Target, a carboxypeptidase regulatory-like domain-containing protein from a Deltaproteobacteria bacterium: MSFARLLAPLALLSAFTACFEKEVGCDDYAAASVQLALVNEAGDPVSGASVIATTEDGDIVCEDWDSSGVYTCGYEVSGLFVITIEAEGYDPLELELEVGLTDDECHVETVQATVVLIAPAP

Starting binder, a nanobody (VHH), numbered sequentially rather than by an antibody scheme: QVQLQESGGGLVQTGGSLRLSCKASGRIGDIDAMAWSRQAPGKQREFVASIGETAGPTYYSGSVKGRFTVSRDNAKETVYLQMNDLKPEDSAVYYCAAYTPFDLSPPGENGVYWGRGTQVTVSS

Here is the predicted structure of the unmutated complex.
């Protein structure tokens, strides 16, 4: 609730006004919701994949910013993630992950997961 | 840094069942996914099944889907492969793999560790 109108009902000393500000504050950083490592069977990272997460809030394009094979799917989005993975030379995959909140509910608990991509049989 | 030990292989008749186990030891906190692969004599190693750590997505090769089930007991640091309706084509050495892609000091050559394998032989 905003504080501009909160202070109006109590016309007391400044020390009394401070008693109304007992909120638990969250820090300002944003936690990644999901980090996926895509590897092949030999353990090599797989970059350049199309990784899309579907959540109740909509679709998220998961990004591998440094081509490390680690894809980040959103920030501070909790709940069920259905993730579709397509990479050239590999069978497509789909997985489901549940992203919860920290105990104080200020951030998501980041889910790290590894997906082994499978090349089609020759 | 991670050692994998497979067990549970053996000789079984066509149509029979076996359960393989793979116990991980060493620096196991970095293991995210585990997998089973197999290699028959004169053939390339081929993927069988994999399982993730968190929320455990499982994946299967087409040749084993519906017959094999991979599962994981994190408290025992063990992954299992339940093999049902076995066929002579399933005869192979079965290898366990552990993947550690988030380890800043990758322990294996590409962030993967392999076990020594366990032999499965399915008789006609």
């Amino acid at each position: 609730m905003s504080f501009a109108r909160l202070l109006a009902p109590l016309a007391l000393l400044s020390a009394f006004t401070a008693c109304f500000e007992k909120e638990v504050g969250c820090d300002d950083y944003a936690a990644a919701s999901v980090q996926l490592a895509l590897v092949n069977e030999a353990g090599d990272p797989v970059s350049g994949a199309s990784v899309i997460a579907t959540t109740e809030d909509g679709d998220i394009v998961c990004e591998d910013w440094d081509s490390s094979g680690v894809y980040t799917c959103g920030y501070e989005v909790s709940g069920l993630f259905v993730i579709t993975i397509e990479a050239e030379g590999y069978d497509p995959l789909e997985l489901e992950l549940e992203v919860g909140l920290t105990d104080d509910e200020c951030h998501v608990e980041t889910v790290q997961a590894t997906v082994v991509l499978i090349a089609p049989a020759p | 840094q991670v050692q994998l030990q497979e067990s549970g292989g053996g000789l079984v008749q066509t149509g029979g069942s076996l359960r393989l186990s793979c116990k991980a030891s060493g620096r196991i906190g970095d293991i995210d996914a585990m997998a089973w692969s197999r290699q028959a004599p004169g053939k390339q190693r081929e993927f069988v099944a994999s399982i993730g750590e968190t929320a455990g997505p499982t994946y299967y090769s087409g040749s084993v889907k519906g017959r094999f089930t991979v599962s994981r007991d994190n408290a025992k640091e063990t992954v299992y492969l339940q093999m049902n309706d076995l066929k002579p084509e399933d005869s192979a050495v079965y290898y366990c793999a552990a993947y550690t892609p988030f380890d800043l000091s990758p322990p294996g050559e590409n962030g993967v560790y392999w076990g020594r394998g366990t032999q499965v032989t399915v008789s006609s």

The site combined largely hydrophobic target strands, including Ala37, Val39, Leu93 to Leu97 and Val111 to Val116, with loop residues such as Asn40 to Gly43 and Ile118. All three CDRs and framework Phe47 of the starting binder reached it. Structures and binding effects here are model predictions, not experimental findings. Each variant was made from the parent, the best design up to that point, and compared with it.

Variant 1 combined Asp32Glu, Tyr59His and Phe102Leu and was predicted to be severely damaging. In the parent, Asp32 (CDR1) hydrogen-bonded to target Thr114, Tyr59 (CDR2) lay against target Leu93, and Phe102 (CDR3) covered target Ala37, Val70 and Gln112. No reliable pose emerged, so the cause could not be traced.

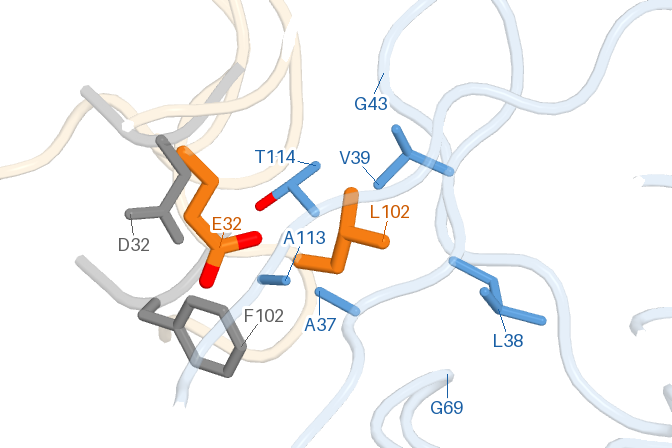
Phe102Leu and Asp32Glu laid onto the parent's pose near target Ala37, Val39 and Thr114, with old side chains gray, new ones orange and target residues blue. Here and below, any dashes link polar atoms that lie close in one sampled model; the text counts only contacts that most of the models share.

Variant 2, Ala55Val in CDR2 with Val112Pro in CDR3, was superior by the score. Val55 kept alanine's contact with target Leu97, while Pro112 added target Ala42 to the existing Gly43 contact. Binder Asp32 also gained a hydrogen bond to the target's Thr114 backbone. Extra nonpolar surface and a stiffer loop may both have helped, and this became the parent.

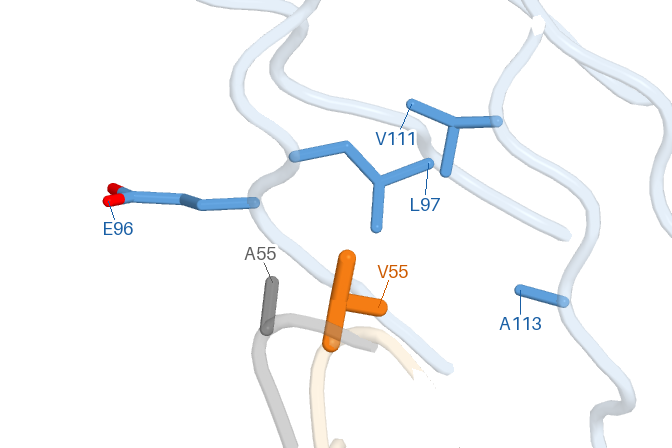
Ala55Val beside target Leu97, Val111 and Ala113.

Pro57Ile and Thr100Pro, in variant 3, were predicted to be highly damaging. Pro57 (CDR2) had rested on target Leu95, whereas Thr100 (CDR3) had no steady contact. Moving prolines alters backbone freedom, but the binding mode was too uncertain to show what happened.

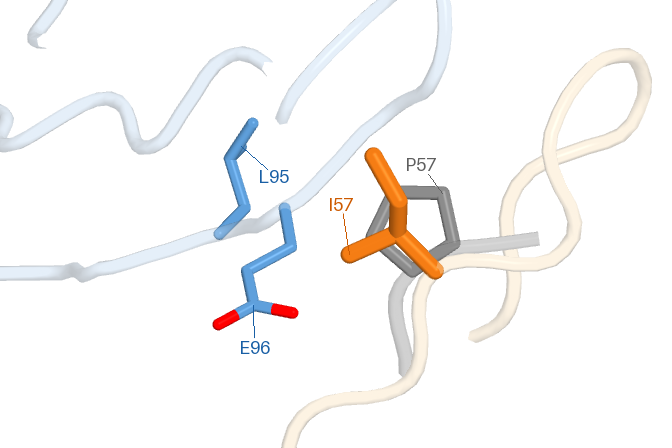
Pro57Ile beside target Leu95 and Glu96.

Variant 4 paired Phe102Leu with Asp103Gly and was far inferior by the score. The parent's Phe102 ring spanned target Gln35, Ala37, Val70, Gln112 and Ala113, while Asp103 made no lasting contact. The variant could not be placed with confidence. A smaller side chain beside a flexible glycine may have loosened CDR3.

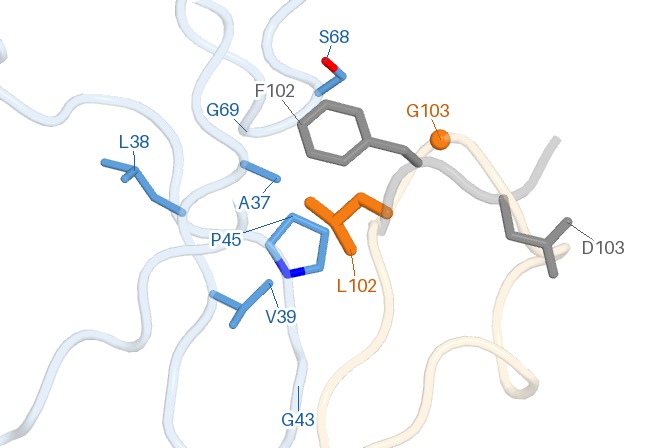
Phe102Leu and Asp103Gly near target Ala37, Val39 and Pro45.

Gly56Asp, Pro57Ile and Phe102Leu made up variant 5, which was predicted to be strongly advantageous. Leu102 settled against target Ala37, Val39 and Pro45, a nonpolar patch suited to an aliphatic side chain. Ile57 met target Leu97 instead of Leu95, and Asp56 grazed target Glu96, where glycine had made no steady contact.

The wider interface shifted too. Binder Tyr59 gained target Leu95 and a hydrogen bond to the target's Val116 backbone, binder Asn110 bonded to the target's Gly43 backbone, and binder Val55 now lay on target Val111 and Ala113. Binder Pro101 left target Ala37 and Thr114, and binder Pro112 left target Gly43. Since Ile57 and Leu102 had each appeared in inferior variants, the gain probably depended on the combination. All three replacements were carried forward.

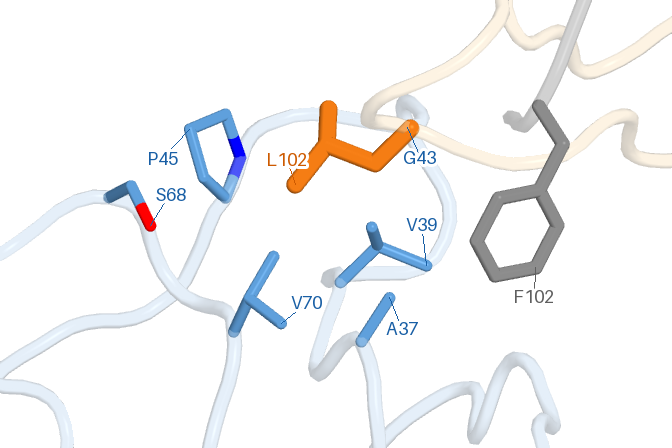
Phe102Leu, with the old binder laid onto the new pose, near target Ala37, Val39 and Pro45.

In variant 6, Asp32Glu with Asp103Trp proved far inferior by the score. Glu32 kept the bond to target Thr114 and added its backbone and Ala113. Trp103 covered target Ala37, Val70 and Gln112, where aspartate had only brushed Val70. However, binder Phe47, Val55 and Tyr59 lost target Val116, Val111 and Leu95, respectively, suggesting that the added bulk displaced more valuable packing.

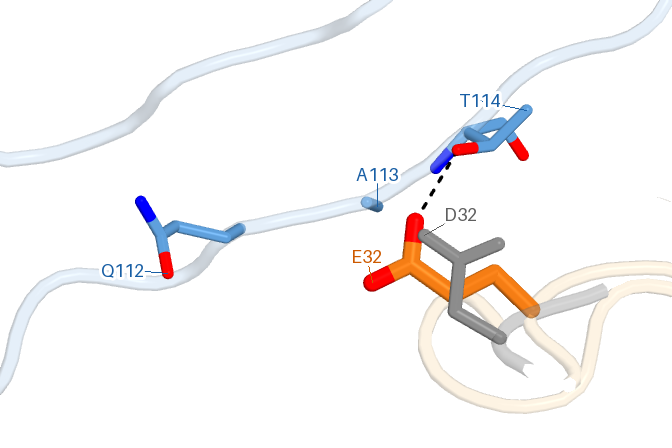
Asp32Glu beside target Gln112, Ala113 and Thr114.

Asp56Asn and Leu102Val, in variant 7, were predicted to be very damaging. Asn56 lost the faint contact with target Glu96. Val102 only skimmed target Val39 and was probably too short to fill leucine's patch. Binder Ser37 also lost its hydrogen bond to target Glu41, and binder Phe47 and Val55 lost some packing.

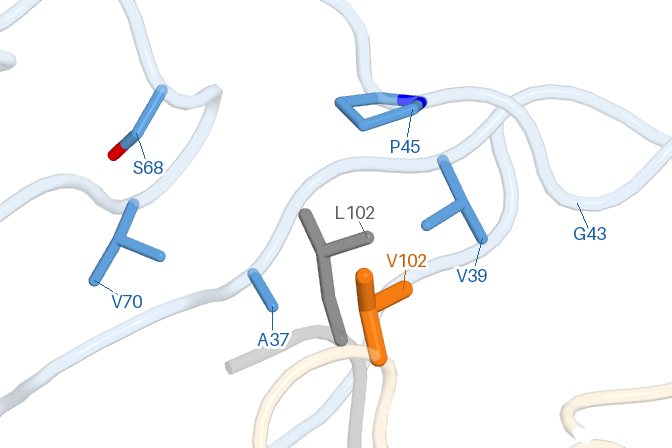
Leu102Val near target Ala37, Val39 and Pro45.

Variant 8 carried Ala33Gln and Thr54Gly and was much inferior by the score. Ala33 (CDR1) had sat against target Thr114, and Thr54 (CDR2) had marginal contact with target Gln112. Glutamine may have crowded the strand or glycine loosened CDR2, but no dependable pose was available to tell.

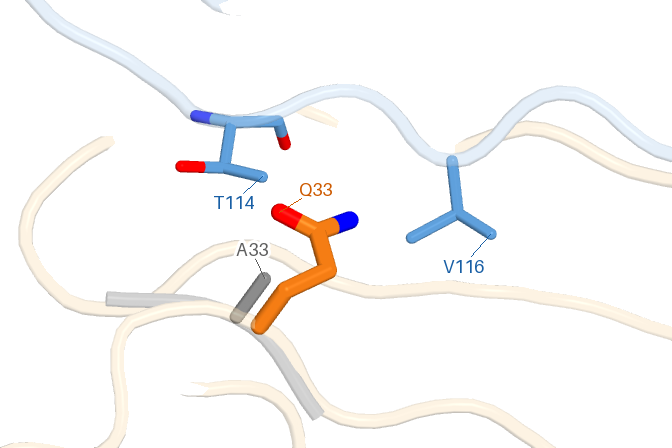
Ala33Gln beside target Thr114 and Val116.

For variant 9, Val55Pro with Tyr59Gly, the prediction was severe damage. Tyr59 had covered target Leu93, Leu95, Val115, Val116 and Ile118, and glycine retained only a trace of the Ile118 contact, without the hydrogen bond. Pro55 met target Leu97 instead of Val111 and Ala113. Uncovering the hydrophobic patch was probably costly.

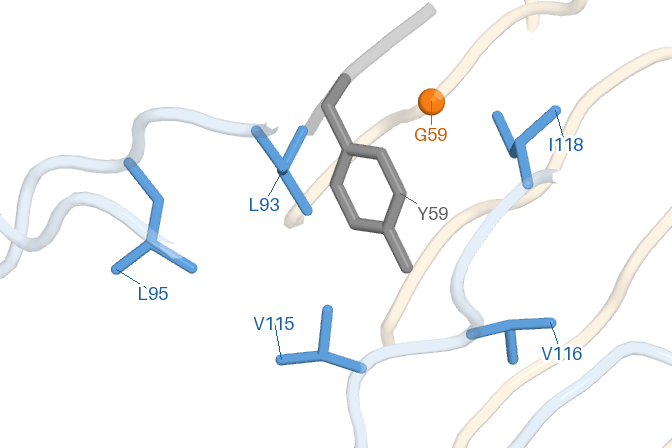
Tyr59Gly facing target Leu93, Leu95, Val115, Val116 and Ile118.

Variant 10, Tyr59Phe with Leu102Gly, was far inferior by the score. Phenylalanine kept the ring but lacked the hydroxyl, the likely partner of the target's Val116 backbone. Glycine left nothing to cover target Ala37, Val39 and Pro45. The pose was unresolved, and the two losses could not be separated.

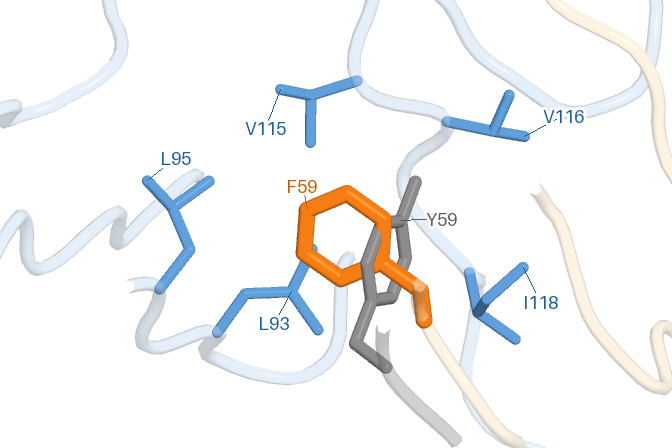
Tyr59Phe facing target Leu93, Leu95 and Val116.

Val55Leu and Thr100Ile were predicted to be strongly damaging in variant 11. Leu55 kept target Ala113 but exchanged Val111 for Leu95 and Leu97, while binder Ile57 lost Leu97. Ile100, like threonine, hardly reached target Thr114. Binder Ser37 and Phe47 lost their contacts with target Glu41 and Val116, respectively. The longer leucine may have competed with its neighbor for space.

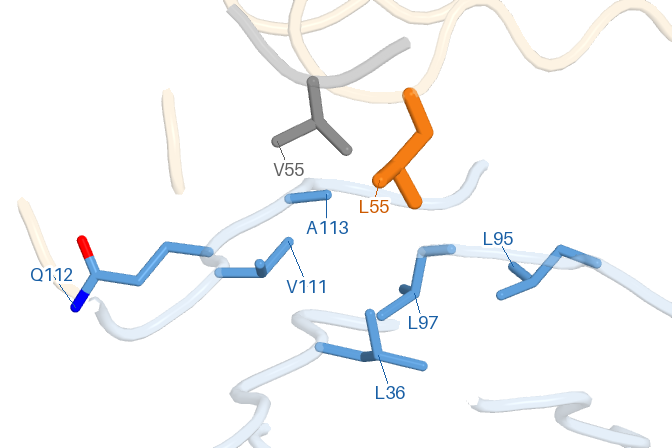
Val55Leu among target Leu95, Leu97, Val111 and Ala113.

Variant 12 introduced Asn110Trp and Pro112Val in CDR3 and was greatly inferior by the score. Asn110 had bonded to the target's Gly43 backbone, and Pro112 had leaned on target Ala42. A bulky ring and the loss of proline's rigidity may have spoiled the fit to this loop, though no trustworthy pose showed it.

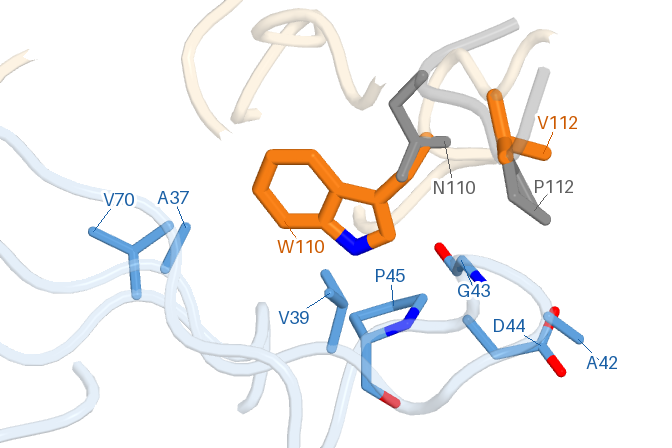
Asn110Trp and Pro112Val near target Ala42, Gly43 and Asp44.

Ala33Gln with Tyr59Asp, variant 13, was predicted to be highly damaging. Gln33 moved from target Thr114 to Val116 and bonded to its backbone, but Asp59 made only glancing contact with target Leu93 and Ile118. Binder Ser37, Phe47 and Val55 also lost contacts. A short, charged side chain was probably a poor cover for this nonpolar surface.

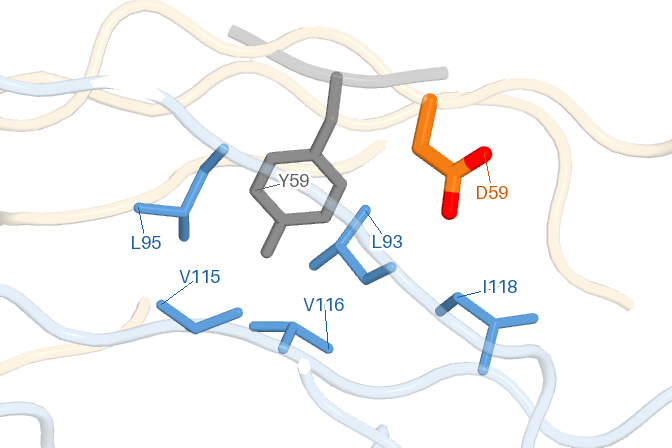
Tyr59Asp facing target Leu93, Val116 and Ile118.

With Leu102Pro and Pro112Leu, variant 14 was far inferior by the score. The swap removed the side chains lying on target Ala37, Val39, Pro45 and Ala42 and relocated a backbone constraint. CDR3 may have changed shape, but the model found no convincing placement.

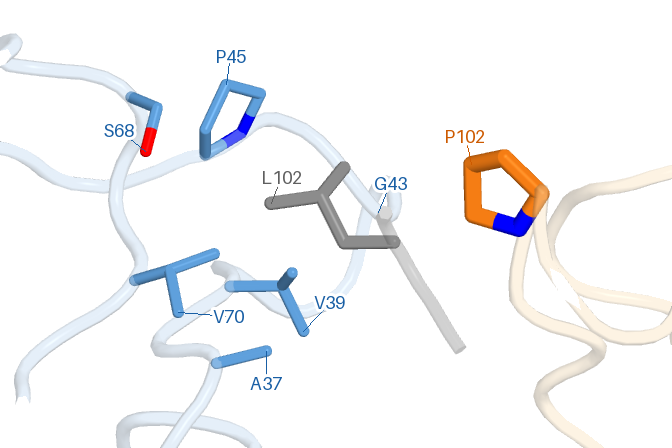
Leu102Pro laid onto the parent's pose near target Ala37, Val39 and Pro45.

Variant 15, Thr54Leu plus Leu102Ser, was predicted to be very damaging. Thr54 had scarcely met target Gln112, whereas Leu102 had filled the patch around target Val39. Small, polar serine seemed the likelier cause, although the pose remained uncertain.

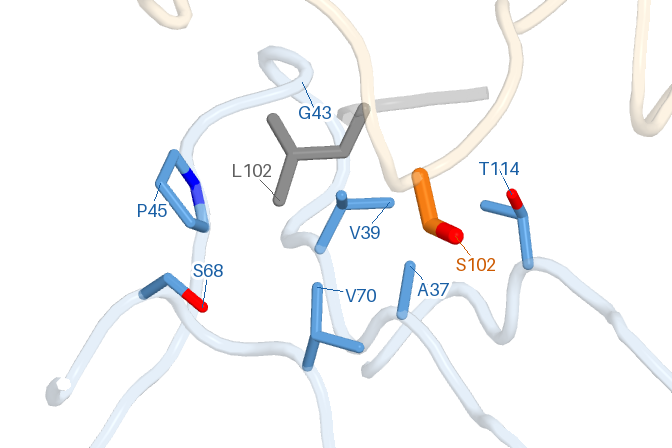
Leu102Ser near target Ala37, Val39 and Pro45.

Val55Asn and Tyr59Trp left variant 16 much inferior by the score. Asparagine put a polar group where valine had met target Val111 and Ala113. Tryptophan enlarged the ring that had faced target Leu93 and Val116 and removed its hydroxyl. Without a credible pose, either could have been responsible.

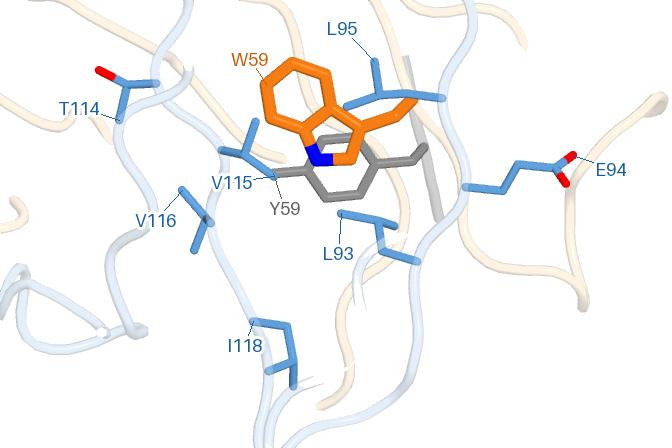
Tyr59Trp facing target Leu93, Leu95, Val116 and Ile118.

In variant 17, Tyr59Ile and Asp103Val were predicted to be severely damaging. Ile59 kept target Leu93 and Ile118 but lost Leu95, Val115, Val116 and the hydrogen bond. Val103 made firmer contact with target Val70, while binder Val55 left target Val111 and Ala113. Hydrophobicity alone apparently did not replace tyrosine's reach.

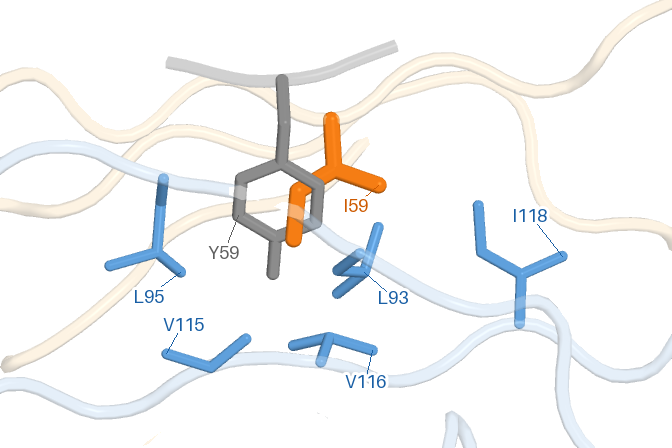
Tyr59Ile facing target Leu93, Val116 and Ile118.

Variant 18, Thr54Asn with Thr100Pro, was superior by the score and was kept. Asn54 gave up the marginal contact with target Gln112, Pro100 grazed target Thr114 as threonine had, and binder Asn110 lost its bond to target Gly43. The contacts did not explain the gain. Proline may have steadied CDR3 in this parent, although it had accompanied a large loss in variant 3.

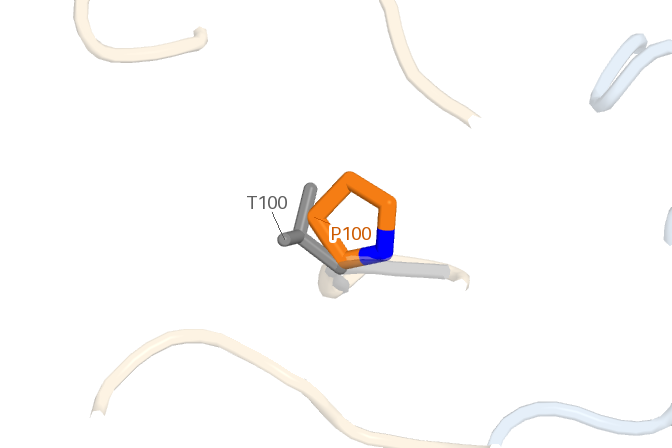
Thr100Pro, with no target residue close enough to be drawn.

Variant 18 was the best design overall, far superior to the start by the score and with a confidently predicted interface. It carried Thr54Asn, Ala55Val, Gly56Asp, Pro57Ile, Thr100Pro, Phe102Leu and Val112Pro.

Final sequence: QVQLQESGGGLVQTGGSLRLSCKASGRIGDIDAMAWSRQAPGKQREFVASIGENVDITYYSGSVKGRFTVSRDNAKETVYLQMNDLKPEDSAVYYCAAYPPLDLSPPGENGPYWGRGTQVTVSS

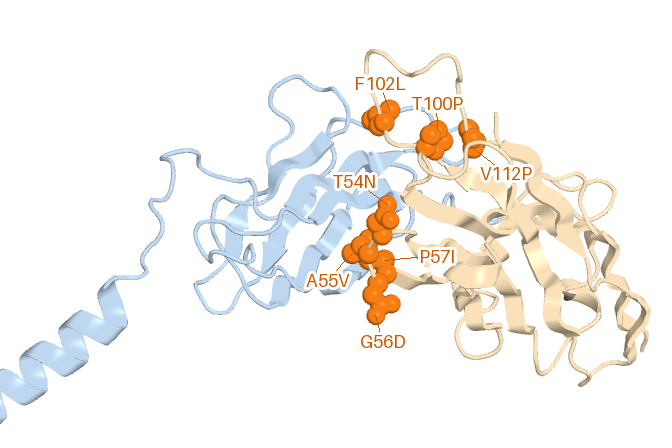
The final complex, with the target pale blue, the binder pale orange and side chains that differ from the start as orange spheres.

The predictions favored well-fitted nonpolar side chains on the target's strands. Binder position 59 called for tyrosine, covering target Leu93, Leu95, Val115, Val116 and Ile118 and bonding to the Val116 backbone. In the final pose, position 102 favored leucine on target Ala37, Val39 and Pro45, position 55 valine on target Val111 and Ala113, and position 57 isoleucine on target Leu97.

Around these, binder Asp32 and the small Ala33 held target Thr114, and binder Pro112 met target Ala42. Binder Ser37, Phe47 and Tyr99, none of which was varied, hydrogen-bonded to target Glu41, with the two rings also resting on target Val116.

The predictions argued against replacing Tyr59, shortening Leu102, making position 55 longer or polar, and adding bulk at 33, 103 or 110. Because replacements were always tested together, these preferences remained inferences. They favored combinations that kept the whole hydrophobic face seated over those that gained a local contact at its expense.